The target is a DUF6527 family protein from Alphaproteobacteria, possibly a single domain of it: MRYQLTEIERFPAQIEPGVLYYSQEFKMCAHRCACGCGDVIQLPVDNQNYRITVGAKGVTLRPSIGNWNVCDAHYYITDGGVEWMPTWSAEQVAAGRAAEDARRDNYYARKATWSKRIKLWLVSLLSWFRRG

The starting binder is an antibody Fv: VH: QVQLQQSAAELARPGASVKMSCKASGYTFTRYIMHWIKQRPGQGLEWIGYINANSGPTEYNQKFRDKTTLTADKSSSTAYMQLSSLTSEDSAVYYCARNGRRRRDFAYWGQGTLVTVSA VL: QAVVTQESALTTSPGETVTLTCRSSTGAEVVLFYSNWVQEKPDHLFTGLIGGTNNRIPGVPARFSGSLIGDKAALTITGAQTEDEAIYFCALIFFNIYVFGGGTKLTVL

In silico complex, binder last:
């Protein structure tokens, strides 16, 4: 399977196979899993999370994608192609998961900080989180 | 027939740890994700995290990351959740739930394990 | 984390069609891909109803359906029955993190 980058303002309800959708406004991308399971994978895109680069041969996305929530697909998207990862040890998987968790936590911290500048709807949000 | 049989209720003191189990039957344990969910009395549901029973990766809600440890034993088809440094806020019913194959859902649920933390 | 909002309570009658909704505080883009519906009956009896927005879990009655309506996920019960009186939770996904709504208490009178 190959991926073509498409920059959009709003994600379509139907994610097409072989398309990597990117929104600069929301700093996120989405694509259907390379294994063909049909799962839609959403990734945060910024300097501390996933990075998209475009070369003459196509789009590159880093770091690797692990679809552990649905299947065990594990791959890079490099120059528009899929590079399947070998089986990792439990230690390597744990280390990779910890790094991914840190990147995701940073994304939500930044979004919460940005949302704090638009205060009025945050009052409702804070009451819900304080309850959980 | 998918069944998730959870371990018996736990009574614990503040500061202790408990480890509960979720024994799976009626399906291939390693093909699915096991989720864990918390429900305090009169409260809604909070997602704790999941474990991939095949390869071992876990994902945690940040709120529970320092509180919980998820593990799985393939040979017994059993998922485990350990809660550490217990407080009264940990008194709740805890559920395991299995996804549908290649789905991001909560298809099948265990009966729950009640944890009571009291001095 | 994002907040997932549901109606706190709804009342319907046997044979009526009722629709429960589920919204994300962070907007429609996260609702587009995945929403899940779960039923809680008395004695902490949880069963999955809908996954992947519109996929009925095996064994769930056909009167339950899932959809997207505008910027919300929706659970529709077509021809509600008295045994459908329950609490209904939705769950949304934010970068592999699941967040439940507060639940909707459905009363069938």
């Amino acid at each position: 399977m190959r991926y073509q980058l498409t920059e959009i303002e709003r994600f379509p309800a139907q994610i097409e196979p072989g398309v990597l959708y990117y929104s600069q406004e929301f700093k996120m991308c989405a694509h259907r899993c390379a294994c063909g399971c049909g799962d839609v994978i959403q990734l945060p895109v910024d300097n501390q999370n996933y990075r998209i680069t475009v070369g003459a041969k196509g789009v590159t996305l880093r770091p690797s994608i692990g679809n552990w929530n649905v299947c065990d697909a594990h791959y890079y998207i490099t120059d528009g192609g899929v590079e399947w990862m070998p089986t990792w040890s439990a230690e390597q998987v744990a280390a990779g998961r910890a790094a991914e968790d840190a990147r995701r936590d940073n994304y939500y911290a930044r979004k919460a900080t940005w949302s704090k500048r638009i205060k009025l709807w945050l009052v409702s949000l804070l009451s819900w989180f304080r309850r959980g | 027939q998918v069944q998730l049989q959870q371990s018996a209720a736990e009574l614990a003191r503040p500061g202790a740890s408990v480890k509960m189990s979720c024994k799976a039957s009626g399906y291939t344990f390693t093909r699915y994700i096991m989720h864990w969910i918390k429900q305090r009395p009169g409260q809604g549901l909070e997602w704790i995290g999941y474990i991939n029973a095949n390869s071992g990766p876990t994902e945690y809600n940040q709120k529970f990351r320092d509180k919980t440890t998820l593990t799985a034993d393939k040979s017994s088809s059993t998922a485990y959740m350990q809660l550490s440094s217990l407080t009264s806020e940990d008194s709740a019913v805890y559920y395991c739930a299995r996804n549908g194959r290649r789905r991001r859902d909560f298809a099948y649920w265990g009966q729950g394990t009640l944890v009571t933390v009291s001095a | 984390q994002a907040v997932v909002t549901q109606e706190s309570a709804l009342t319907t009658s046997p044979g009526e069609t009722v629709t429960l909704t589920c919204r994300s505080s962070t907007g429609a883009e996260v609702v587009l891909f995945y929403s899940n519906w779960v039923q809680e009956k008395p004695d902490h009896l949880f069963t999955g109803l809908i996954g992947g927005t519109n996929n009925r879990i095996p064994g769930v009655p056909a009167r339950f359906s899932g959809s997207l309506i505008g910027d919300k996920a929706a659970l529709t019960i077509t021809g509600a029955q008295t045994e459908d009186e329950a609490i209904y939770f939705c769950a949304l996904i934010f970068f592999n993190i699941y967040v439940f709504g507060g639940g909707t208490k459905l009363t069938v009178l």

The site combines strand residues, including M28, V40 and Q42, with loops bearing F11, I15, D39 and N69. At the start, heavy R104 pairs with target D39, heavy Y50 lies against N69, and light F95 covers M28 and Q42 through P44. Numbering is sequential along each chain, and residues without a heavy or light label are the target's. All structures and binding outcomes here come from computational prediction, and none has been measured experimentally.

## Mutant 1

Heavy R104->Y is predicted to be strongly deleterious. This CDR-H3 arginine forms a salt bridge with D39, hydrogen-bonds to N67 and rests against N69 and V70. The mutant cannot be placed reliably, plausibly because tyrosine offers the aspartate no positive charge.

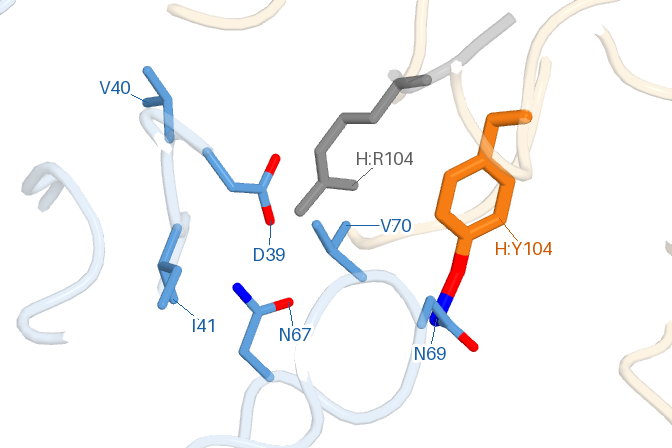
Heavy R104->Y near target D39, N67, N69 and V70, with the old side chain gray, the new one orange and target residues blue. Only one of the repeated predictions is pictured each time, with dashes for its possible hydrogen bonds; some don't hold up in repeat predictions, and the text doesn't count them.

## Mutant 2

Light I93->D + F94->Y is predicted to destabilize the complex severely. In CDR-L3, light I93 grazes Q42 and light F94 leans on Y108. The mutant's pose is uncertain. An acid replacing a hydrophobic residue is suspect, but the added tyrosine hydroxyl may share the blame.

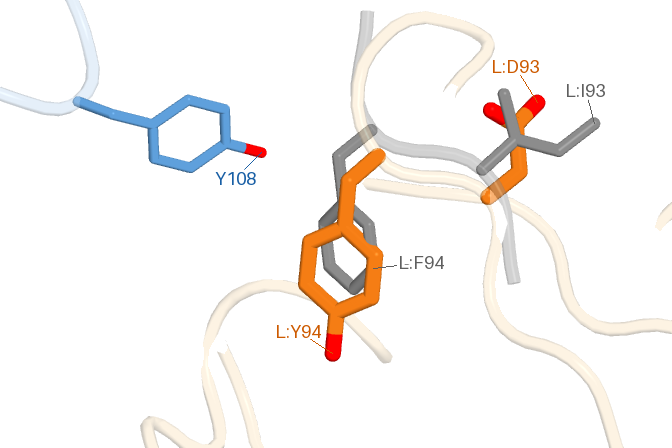
Light I93->D + F94->Y, shown with target Y108.

## Mutant 3

Light T26->S + L32->N underperforms in silico. Both sit in CDR-L1, where light T26 meets K111 and light L32 has no consistent partner. No dependable pose emerges. Both swaps remove nonpolar surface, which might matter for the loop's own shape.

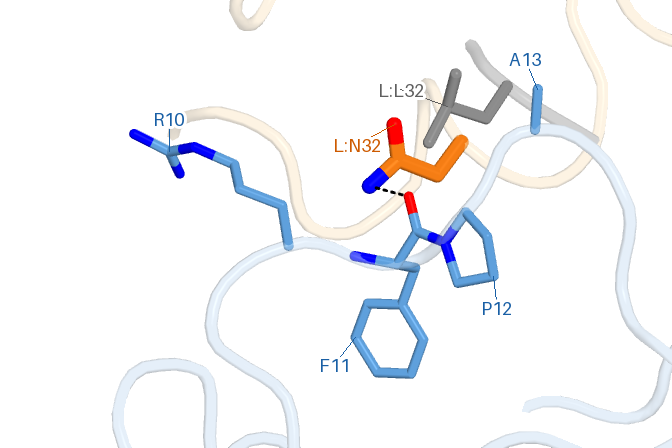
Light L32->N beside target R10, F11, P12 and A13.

## Mutant 4

Heavy Y50->H + light L32->F is predicted to be harmful. Histidine shortens the CDR-H2 side chain lying against N69, while phenylalanine adds bulk at a position with no regular target contact. The binding mode is unresolved, and either swap could be responsible.

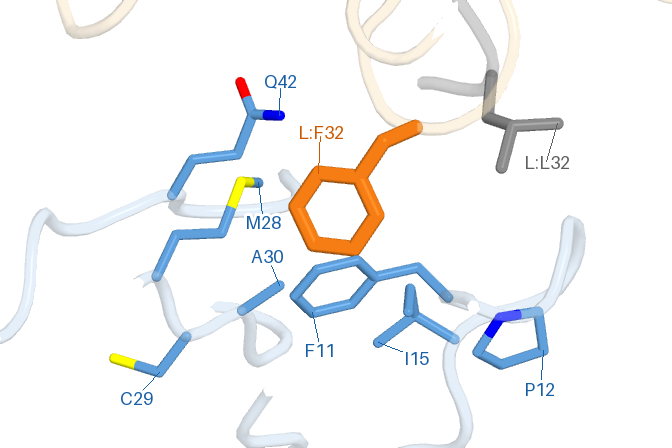
Light L32->F laid onto the earlier pose, near target F11, P12, I15 and M28.

## Mutant 5

Heavy R102->Y is predicted to diminish binding. This CDR-H3 arginine only brushes V70, and the mutant has no trustworthy pose, so the contacts explain little. Its charge or flexibility may matter.

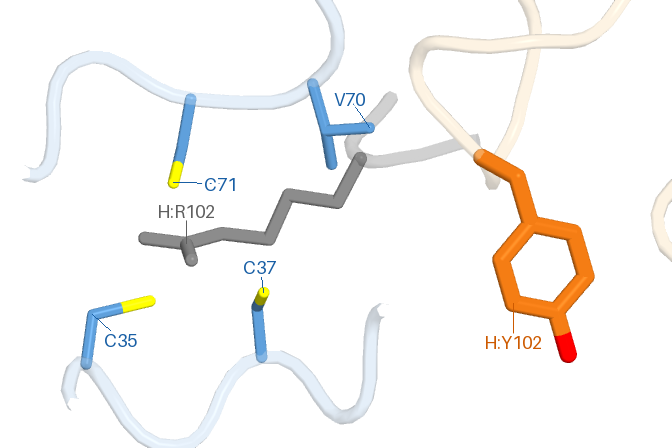
Heavy R102->Y laid onto the earlier pose, near target C35, C37, V70 and C71.

## Mutant 6

Heavy P57->I is predicted to be beneficial. The CDR-H2 proline contacts only V93, whereas isoleucine also reaches W68 and A90, probably burying more of this hydrophobic patch. An unfavorable approach of heavy E59 to D101 also disappears. This mutant becomes the current lead.

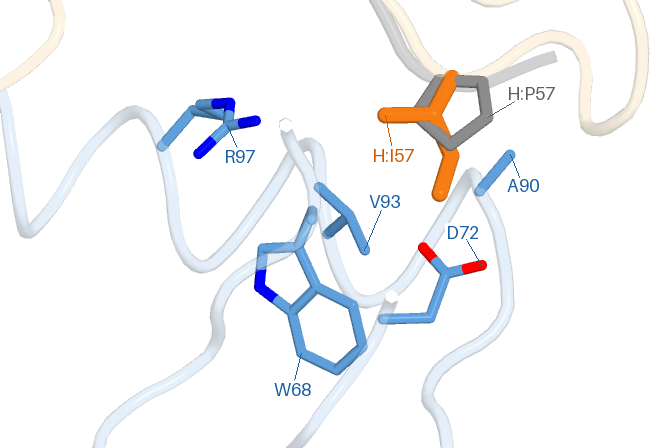
Heavy P57->I near target W68, A90 and V93, with the old binder laid onto the new pose.

## Mutant 7

Light T26->L + F95->L is predicted to be neutral. Light L26 settles against Y108, which threonine only skims. Light L95 retains P44 and gains Y108, but gives up M28, L43 and the backbone hydrogen bond to Q42. Light V30 also leaves F11 and M28. Gains and losses may cancel, and the current lead stays.

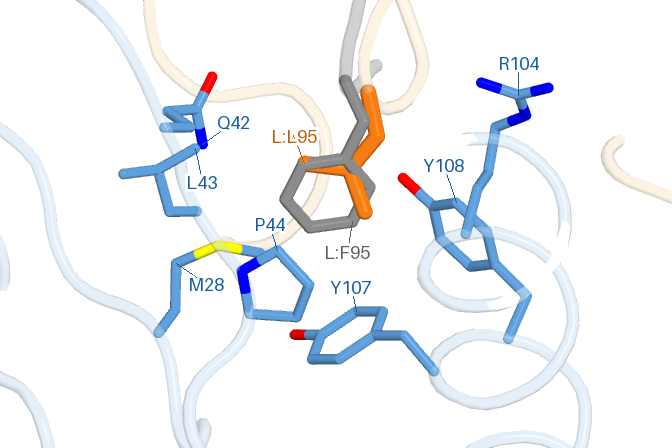
Light F95->L among target M28, Q42, L43, P44 and Y108.

## Mutant 8

With heavy R104->Q, binding is predicted to diminish sharply, and the pose becomes unreliable. Glutamine can donate hydrogen bonds but cannot replace the salt bridge to D39. Since both an aromatic and a polar substitute fare badly, arginine's charge and reach are the likely requirements.

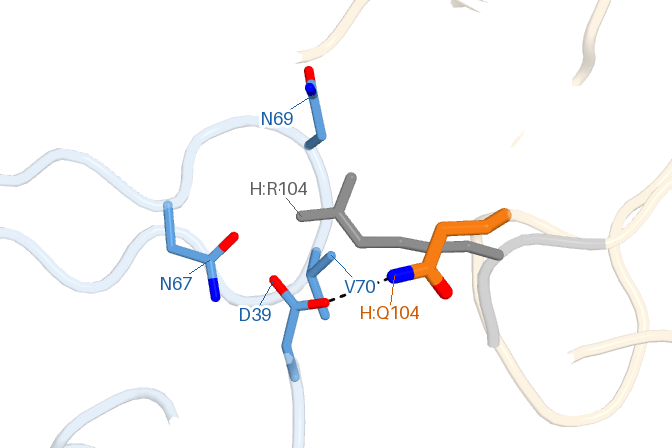
Heavy R104->Q near target D39, N67, N69 and V70.

## Mutant 9

Light Y34->N + T53->R is predicted to boost binding. The CDR-L1 tyrosine hydrogen-bonds to D39 and the V40 backbone, residues that asparagine scarcely reaches. In CDR-L2, arginine adds a hydrogen bond to the A13 backbone where threonine has no lasting contact. Meanwhile, heavy N52 gains hydrogen bonds to the W68 backbone and D72, and heavy I33 meets N69. These gains may outweigh the lost tyrosine contacts, though neither swap can be credited alone. Both enter the current lead.

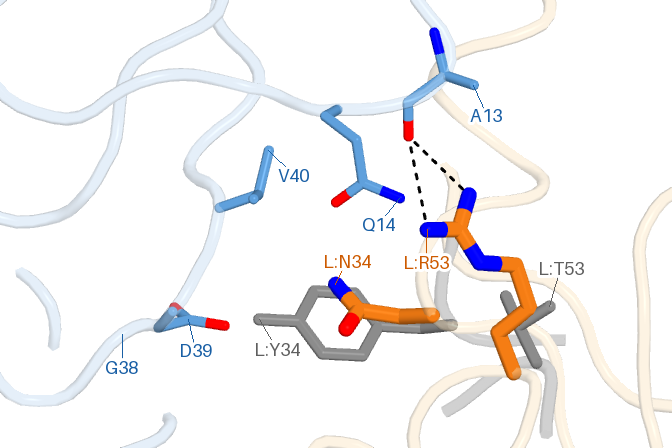
Light Y34->N + T53->R near target A13, D39 and V40.

## Mutant 10

Heavy S55->A + light F33->L outperforms the current lead in silico and replaces it. The CDR-H2 serine is by now only marginally in touch with D72, and alanine instead nestles against W68. In CDR-L1, leucine keeps I15 and exchanges V40 for A13. Heavy Y50 moves its hydrogen bond from the backbone of N69 to the side chain, while heavy T58 and E59 release R97. A better nonpolar fit at either swapped position could explain the gain.

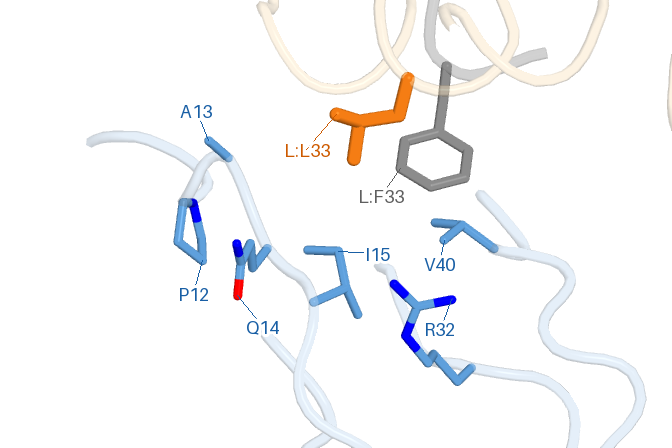
Light F33->L near target A13, I15 and V40.

## Mutant 11

Heavy Y50->E is predicted to be very harmful. Glutamate still hydrogen-bonds to N69 but lacks the ring's close packing. The pose shifts, separating heavy N54 from D72, heavy A55 from W68 and heavy R104 from N69. Hydrogen bonding alone seems insufficient. The full tyrosine ring may position this region, which would also fit the histidine result.

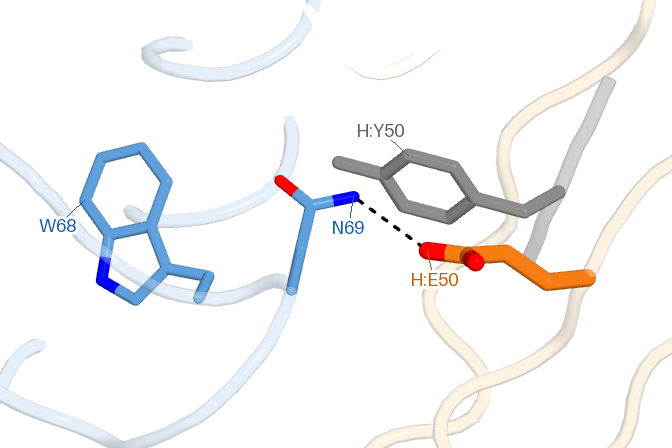
Heavy Y50->E beside target W68 and N69.

## Mutant 12

Light V30->P + F95->M underperforms by a wide margin in silico. In CDR-L1, proline keeps valine's contacts with F11 and M28 and makes a backbone hydrogen bond to Q42. Methionine keeps P44 but leaves M28, Q42 and L43 for target R104, Y107 and Y108. Light Y98 also loses its packing against N69. Leucine at light 95 drifts similarly in a neutral mutant, so the proline's constraint on the loop may contribute here.

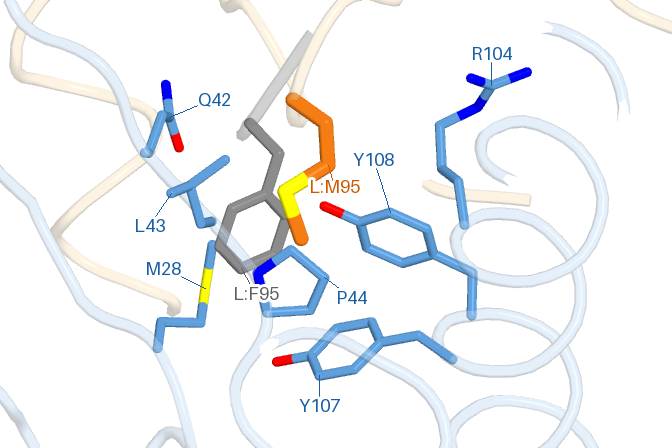
Light F95->M among target M28, Q42, P44, Y107 and Y108.

## Mutant 13

Heavy N99->G + light V30->L is predicted to be strongly destabilizing. Glycine removes a faint CDR-H3 contact with N69, while leucine keeps F11, M28 and Q42 and adds A30. Elsewhere, heavy R102 leaves C37, heavy R104 loses its packing against D39, and light I93 loses its backbone hydrogen bond to Q42. Glycine may loosen CDR-H3, or the larger leucine may unseat its neighbors.

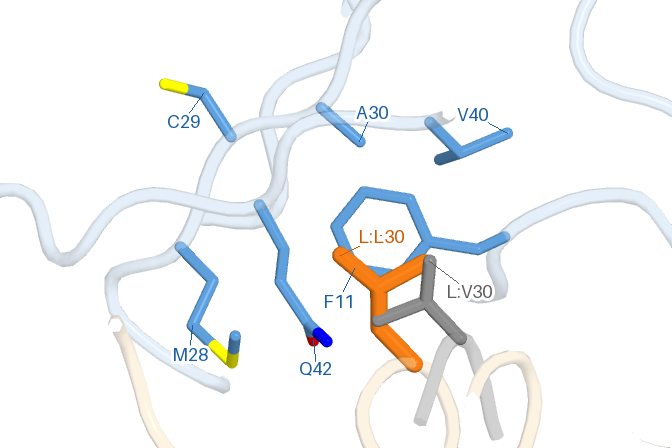
Light V30->L near target F11, M28, A30 and Q42.

## Mutant 14

Heavy I57->L + light L33->M is predicted to be deleterious. Heavy L57 keeps W68 and picks up V93, which isoleucine no longer contacts in the current lead. Light M33 adds V40 to A13 and I15. These broader contacts do not account for the decline, though methionine's flexibility or leucine's different branching might.

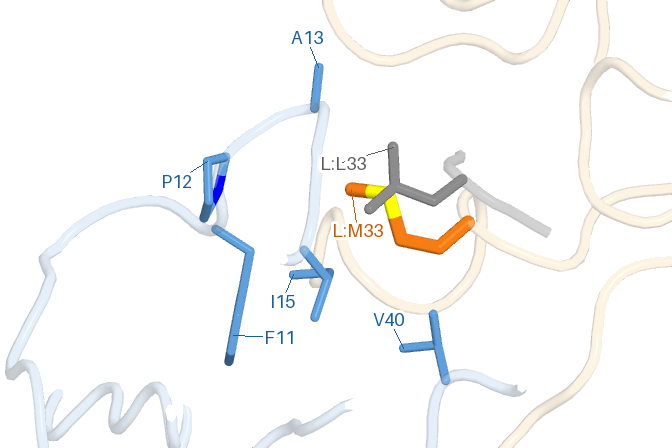
Light L33->M near target A13, I15 and V40.

## Mutant 15

Light I93->V is predicted to be helpful. Both residues hydrogen-bond to Q42 through their backbone, so the contacts offer no explanation. A smaller side chain that remains hydrophobic and beta-branched may seat CDR-L3 better, consistent with the poor showing of the aspartate mutant. The swap joins the current lead.

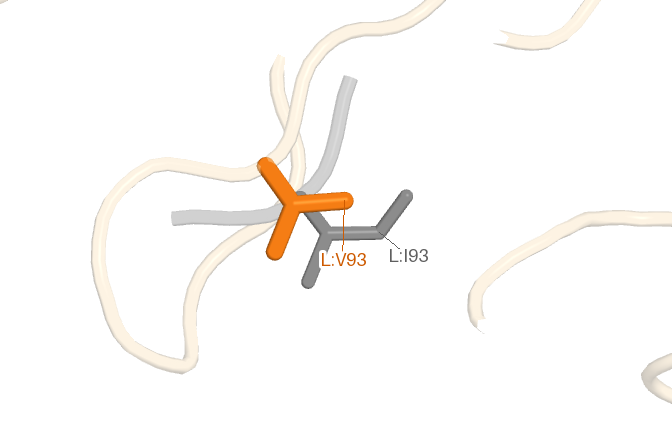
Light I93->V, with no target residue close enough to be drawn.

## What the predictions favor

The best design is mutant 15, carrying heavy S55->A + P57->I and light F33->L + Y34->N + T53->R + I93->V. It far outperforms the start in silico, and its interface is predicted with confidence.

Its sequence is: VH: QVQLQQSAAELARPGASVKMSCKASGYTFTRYIMHWIKQRPGQGLEWIGYINANAGITEYNQKFRDKTTLTADKSSSTAYMQLSSLTSEDSAVYYCARNGRRRRDFAYWGQGTLVTVSA VL: QAVVTQESALTTSPGETVTLTCRSSTGAEVVLLNSNWVQEKPDHLFTGLIGGRNNRIPGVPARFSGSLIGDKAALTITGAQTEDEAIYFCALVFFNIYVFGGGTKLTVL

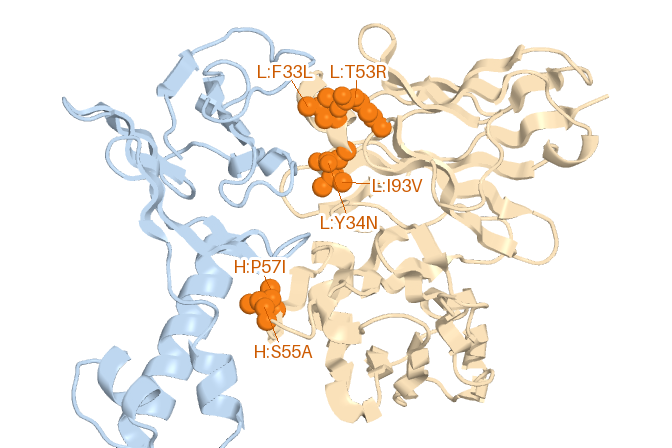
The final complex, with the target pale blue, the binder pale orange and the side chains that differ from the start as orange spheres.

On the heavy chain, the predictions favor arginine at 104 to pair with D39, arginine at 102 beside C37, and tyrosine at 50 to cover and hydrogen-bond to N69. Light N96 and Y98 also hydrogen-bond to N69. W68 suits nonpolar partners, heavy A55 and I57, while heavy N52 and N54 supply hydrogen bonds to D72.

On the light chain, the favored arrangement sets V30 against F11 and M28, L33 against I15, and F95 across M28 and Q42 through P44, although leucine at 95 is tolerated alongside leucine at 26. Light E29 pairs with R10, and the backbones of light V93 and F95 hold Q42. Light N34 and R53 are supported only as a pair, and the arginine's bond to A13 is not among the final contacts.

The predictions argue most directly against uncharged replacements at heavy 104, tyrosine at heavy 102 and an acid at heavy 50. Paired swaps also counsel caution about altering light V30 or L32, or placing an acid at light 93. Extra hydrophobic contact is not enough by itself, and seems most useful when the network around D39, N69 and Q42 stays in place.